# Editing a minibinder against a DUF1788 domain-containing protein

The starting design was a helical minibinder of 67 residues, set against a DUF1788 domain-containing protein. All structures and binding effects here were computed rather than measured, and may be mistaken.

Target sequence: MSKIDRLANAFAAHVAIGWPASSSGAQRVIMVVYDPTDERALRRKLDLFSQSARAAGMSWKALDLTPVIAEWLAGHRYRDVYFAEPDELASAGEDRVAAAIAAKIQGELAADSHDANAILAVHGIAALYGFASVSDVISRVEHAIRGRLLIFFPGRVQDGRYRLLDARESWDYHAVSITLDDTGDVR

Starting binder: MTEEQKEKRKEIFEKLYDIIFEVVEDFRKEGEVNEDKIPKRVVKAQLRFIKSILNNPEFRELIIEKK

Predicted complex (target, then binder):
Amino acid sequence: MSKIDRLANAFAAHVAIGWPASSSGAQRVIMVVYDPTDERALRRKLDLFSQSARAAGMSWKALDLTPVIAEWLAGHRYRDVYFAEPDELASAGEDRVAAAIAAKIQGELAADSHDANAILAVHGIAALYGFASVSDVISRVEHAIRGRLLIFFPGRVQDGRYRLLDARESWDYHAVSITLDDTGDVR
Amino acid sequence: MTEEQKEKRKEIFEKLYDIIFEVVEDFRKEGEVNEDKIPKRVVKAQLRFIKSILNNPEFRELIIEKK
């Protein structure tokens, strides 16, 4: 049984129990933490998660952020400056990029289909690496979550601290965390 | 956008994601001790790929989604 299959089973068990109707913004965020080497397997198996959500009475909509930087640059008047000087984007543009990503997520969260029984499932988060802080993006949108925001997070979590891919920087966030340890137990 | 264009767009962004992952893995294998350099190299690699896509008219139209 693959690691993604075990994560999907853990998610199914979690969603079957249900959630308190009165939850904080952070408690409406679900972090499914997976090994980055399993990215292709995750994308092929997203329906395992959506099927479990629907079986529990939740609706499901996926949002792939992999294109988000390319889409933002395609509309950005000064993109050639960033192509010539990548360090300018990484240092000077981070807030603008985070705001653009947050606006995309907020647009989905504002849709009529996103209610108290809806899951917006975000994947493709690795595309943000070096461009924007995942913690900053989440903080910008958590107030708008009426159902749940599920984030497929390629990285590690230990003691509530999340590390994207191979980042040195980590952040402490009190979300619902679905991950595997060395024994395959949900944390 | 046609179904063929949607599939091509998916392939382009699957390649982009693979590039990000490969850069991170290559630095880990090379024994890079300054992990602060990894995000900068990932950014450069992603920007180089995006630039090549936007400079190709066939691929550029696949990036710009119409509402």

Binder helix 1 laid F13, Y17, I20 and F21 across a target surface that included P36, T66 and A126, while its D18 paired with target R40. On helix 2, I38, P39 and V42 gathered around target Y129. Further along, L47, I50 and L54 covered a hydrophobic patch that included target L73, F83 and F131. Helix 3 rested I63 against target A70 and E71.

Each mutant was made from the running best, initially this design, and compared with it.

## 1. R9E + D18F + Q46Y

Computed binding went down. The binder lost the salt bridges from R9 to target E71 and from D18 to target R40, along with Q46's hydrogen bond to the target A127 backbone. The new aromatic rings found contacts, but these apparently did not compensate.

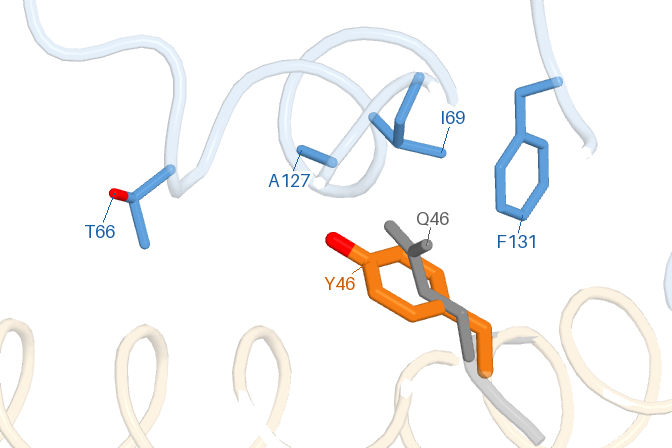
Q46Y near target T66, I69, A127 and F131, with the old side chain gray, the new one orange and target residues blue. Only one of the repeated predictions is pictured each time, with dashes for its possible hydrogen bonds; the text goes by what most predictions agree on, which may be fewer bonds.

## 2. K40R

Computed binding held level. Binder K40 had only grazed target D87, whereas arginine formed a salt bridge with it. Water competes for exposed charges, which may explain why the pair added nothing evident. The edit was not kept.

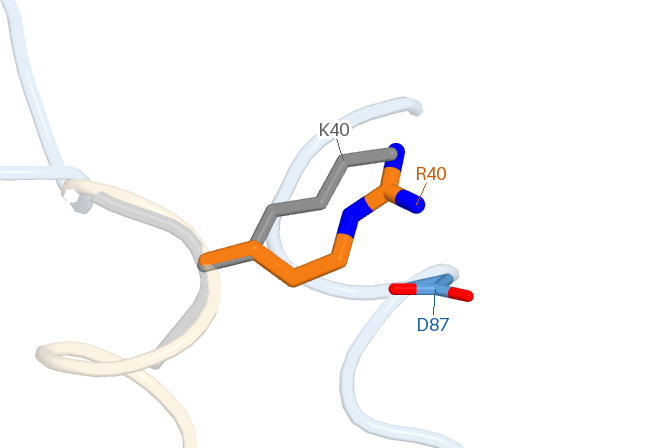
K40R beside target D87.

## 3. K67Q

This edit made no real difference to computed binding and was dropped. Neither lysine nor glutamine at the binder's last position kept in contact with the target.

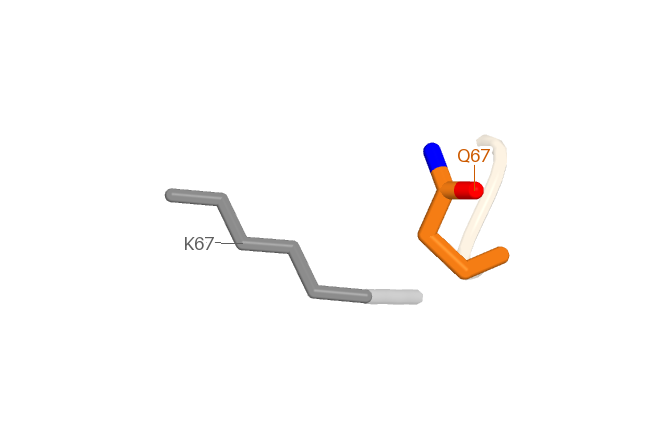
K67Q, with the old binder overlaid on the new pose and no target residue near enough to draw.

## 4. F21Y + P39A + K66G

Computed binding went up, and this mutant became the running best. Binder Y21 kept the contact with target P36, A39 only brushed target Y129, and position 66 stayed clear of the interface. Elsewhere, binder V24 reached target L165, and E35 gained a hydrogen bond to the target E169 backbone. Removing a proline may have eased helix 2, but no edit could be credited individually.

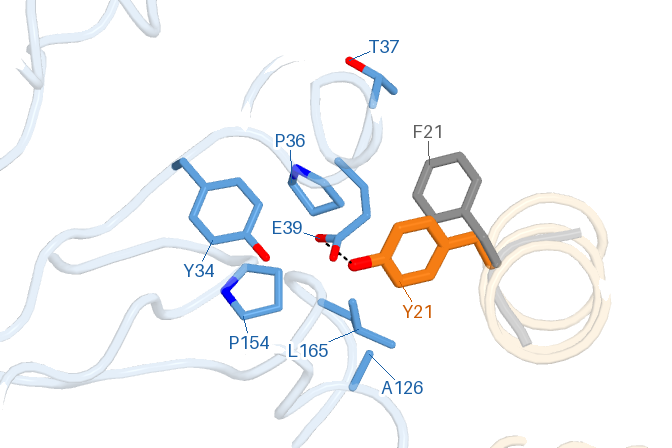
F21Y among target Y34, P36, T37, E39, A126, P154 and L165.

## 5. V42I

The extra carbon lowered computed binding. Isoleucine still met target Y129, but binder V24 lost its own contact with that ring, and binder E14 lost a salt bridge to target R40. The larger side chain may have crowded a snug site, so valine stayed.

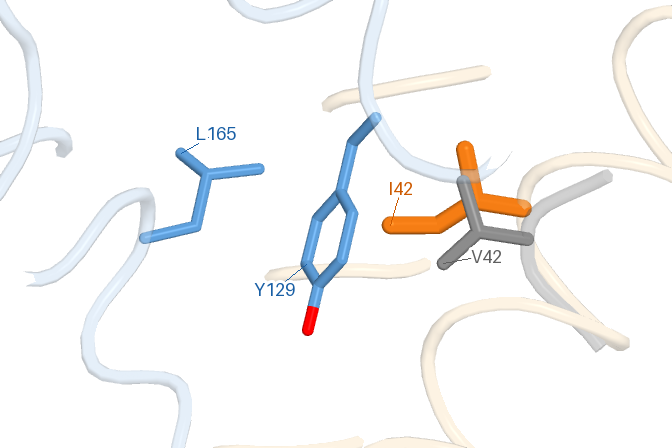
V42I near target Y129 and L165.

## 6. I38V

Computed binding was essentially unchanged. Valine touched target Y129 just as isoleucine had, suggesting that the deleted carbon contributed little. The running best retained I38.

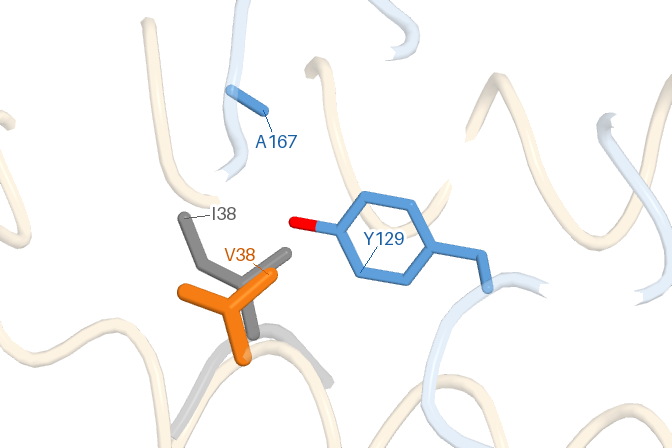
I38V near target Y129 and A167.

## 7. I63V

Computed binding rose, and V63 was carried forward in the new running best. Both side chains lay lightly against target A70 and E71, with valine also skimming P67. Binder R28 traded a salt bridge to target D166 for a hydrogen bond to the target L165 backbone, and binder Q46 lost its bond to target A127. These changes did not clearly explain the gain.

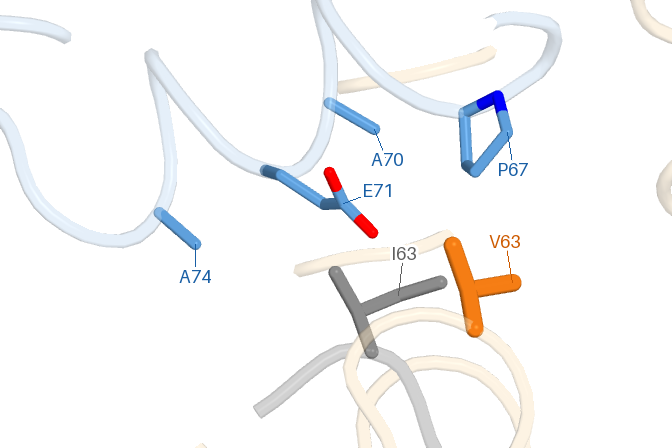
I63V beside target P67, A70, E71 and A74.

## 8. K67E

Reversing the charge left computed binding where it was. Binder K67 now sat near target K104, and glutamate sat near target E71 instead, plausibly exchanging one repulsion for another. Lysine was retained.

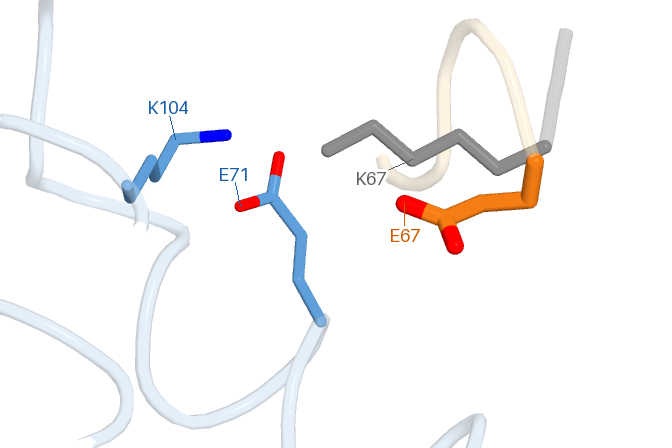
K67E with target E71 and K104.

## 9. Y21D + L47R + I64K

Computed binding fell sharply, and the binder moved on the target. Its Y21 had touched target P36, A126 and L165 and hydrogen-bonded to E39, whereas aspartate made only glancing contacts. Binder R47 bonded to the target P86 backbone but gave up leucine's contacts with F83 and L89, and K64 lost target A70 and E71. Placing charges on largely nonpolar surfaces was a likely cost, though the edits could not be separated.

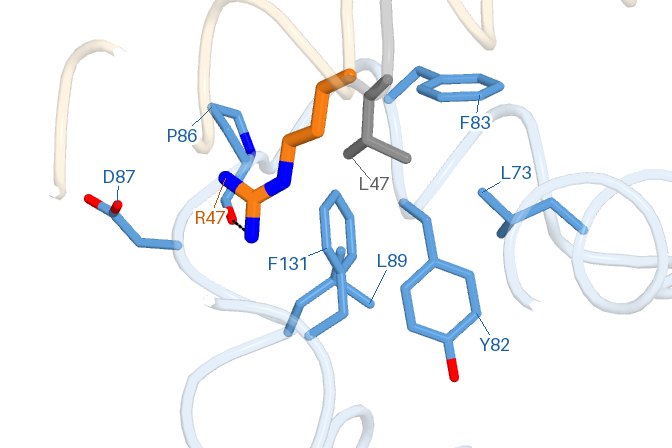
L47R among target L73, Y82, F83, P86, D87, L89 and F131.

## 10. E14I + D18S + Y21Q

Computed binding stayed about the same, and the edits were not adopted. Binder positions 14 and 18 lost their salt bridges to target R40, although I14 still touched it and binder E11 formed a replacement bridge. Binder Q21 made only light contacts around target P36 and L165. Tyrosine was therefore dispensable here, at least in this combination.

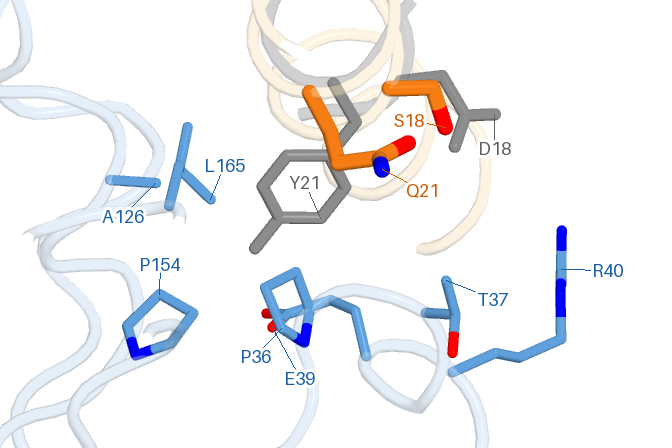
Y21Q and D18S near target P36, T37, E39, R40, A126, P154 and L165.

## 11. F13S

This mutant's computed binding went down. The binder's phenylalanine had covered target D64, T66 and P67. Serine hydrogen-bonded to target R43, D64 and T66 but no longer reached P67. The new bonds were apparently worth less than the lost hydrophobic cover.

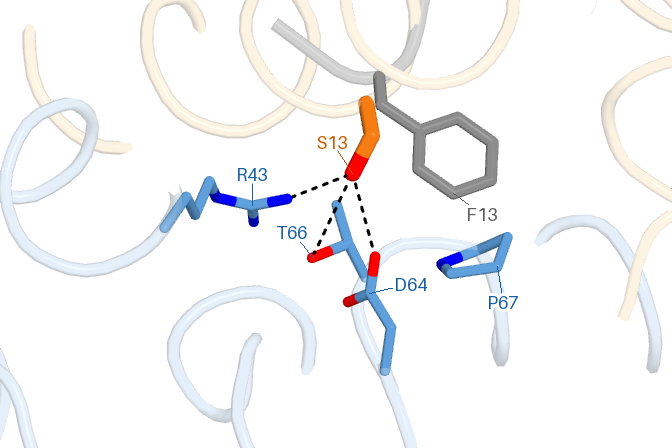
F13S near target R43, D64, T66 and P67.

## 12. V24L + L54V + I64D

A large drop in computed binding followed. Binder L24 kept valine's partners, target Y129 and L165, but V54 lost target L73 while picking up R79. Binder D64 scarcely reached target A74, where isoleucine had spanned A70, E71 and A74. Thinner cover of this target helix, and an acid near its E71, may both have contributed.

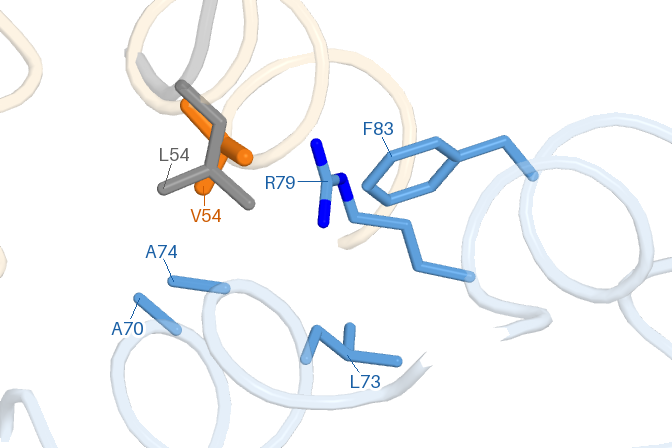
L54V among target A70, L73, A74, R79 and F83.

## 13. Y17E + R28E + K29E

Computed binding declined. Binder Y17 had lain along target E39, R40 and R43; glutamate paired with R43 but brought its charge close to E39. Binder E28 could not donate arginine's hydrogen bonds to the backbone of target L165 and D166. Position 29 made no contact either way, so the other edits were the likelier causes.

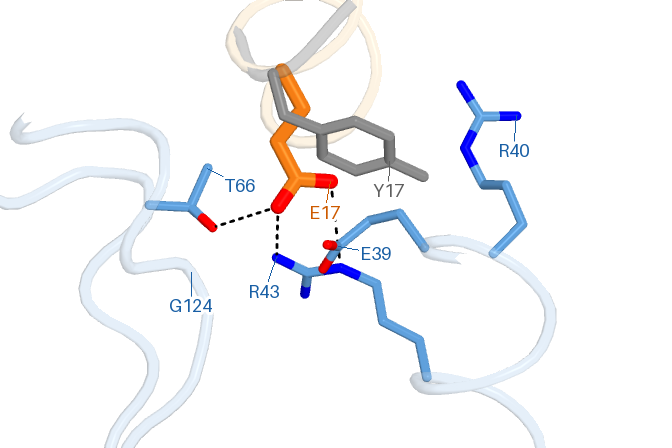
Y17E near target E39, R40, R43, T66 and G124.

## 14. Y21R + K44P + L47G

Together these edits reduced computed binding. Binder R21 exchanged tyrosine's broad footprint for target T37, and P44 still touched target P86. Binder G47 left the pocket lined by target F83, P86, L89 and F131 nearly empty. Proline and glycine also tend to destabilize helices, another possible cost.

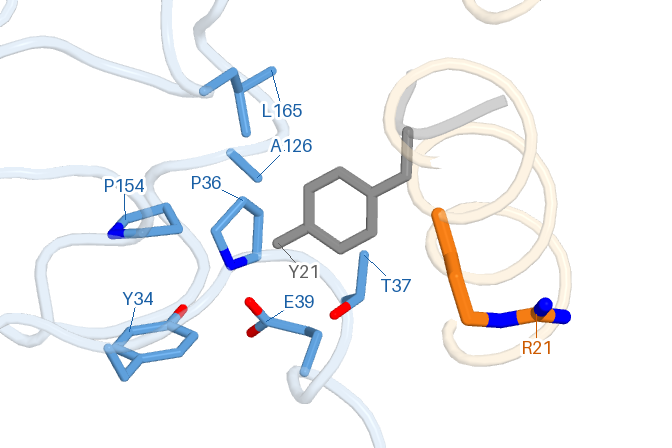
Y21R among target Y34, P36, T37, E39, A126, P154 and L165.

## 15. E35W + V42Y + V63M

Computed binding dropped steeply. Binder W35 lay against target R168 and E169 but lost glutamate's salt bridge to R163 and hydrogen bond to the E169 backbone. Binder Y42 kept target Y129 and bonded to the A126 backbone, while M63 settled against target A70. Crowding at 42 would agree with V42I, but was not isolated here.

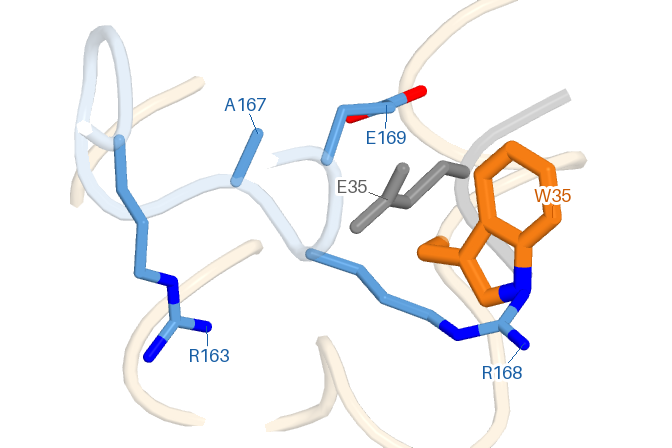
E35W beside target R163, A167, R168 and E169.

## 16. F13L

Computed binding hardly moved, and the binder kept F13. Leucine lost target D64 but preserved the contacts with T66 and P67. Set beside F13S, this suggested that the site needed hydrophobic bulk, though not necessarily a ring.

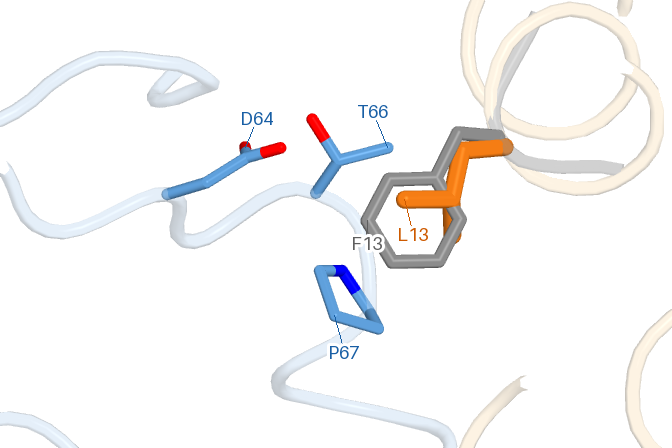
F13L near target D64, T66 and P67.

## 17. E14D + R28K + I64P

There was no clear change in computed binding, so the running best stood. Binder D14 fell short of target R40, K28 preserved the hydrogen bond to the target L165 backbone, and P64 only skimmed target E71 and A74. A salt bridge from binder R9 to target E71 may have offset the losses.

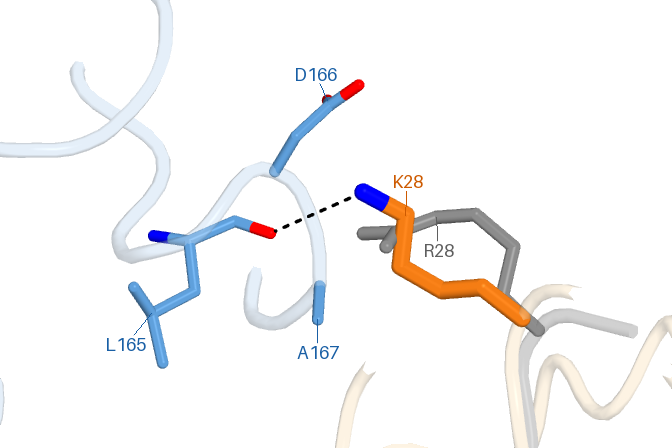
R28K beside target L165, D166 and A167.

## The resulting design

The best design was mutant 7, carrying F21Y + P39A + I63V + K66G. Its computed binding was far above that of the start, and its interface was predicted with confidence.

Final binder: MTEEQKEKRKEIFEKLYDIIYEVVEDFRKEGEVNEDKIAKRVVKAQLRFIKSILNNPEFRELVIEGK

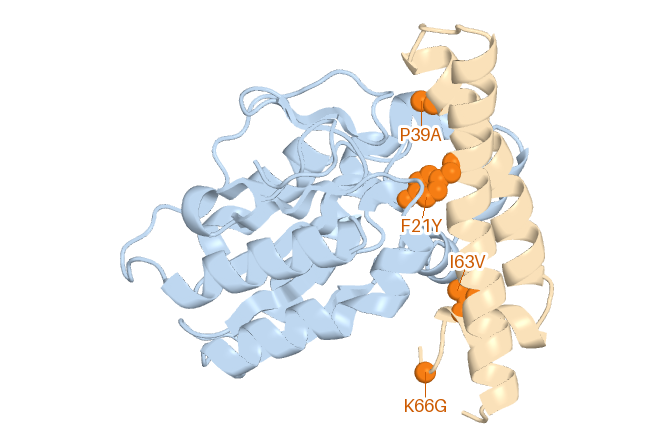
The final complex, with the target pale blue, the binder pale orange and side chains that differ from the start as orange spheres.

## What this target wants

The predictions favored a broad, closely fitted hydrophobic interface. Binder L47, I50 and L54 covered the patch around target L73, F83 and F131, although 47 and 54 were changed only in combinations and 50 was never varied. Position 13 did best with phenylalanine or leucine over target T66 and P67. Beside target Y129, valine was preferred at binder 42, while 38 accepted valine or isoleucine. Valine also outperformed isoleucine at binder 63.

Evidence from combined edits was less direct. It favored tyrosine at binder 17, uncharged residues at 21 and 64, arginine or lysine at 28 facing the target L165 backbone, and glutamate at 35 facing target R163.

The predictions argued against charging or hollowing out the hydrophobic contacts, enlarging position 42, and trading nonpolar cover for hydrogen bonds at 13. An added salt bridge at binder 40 and charge changes at 67 brought no computed benefit.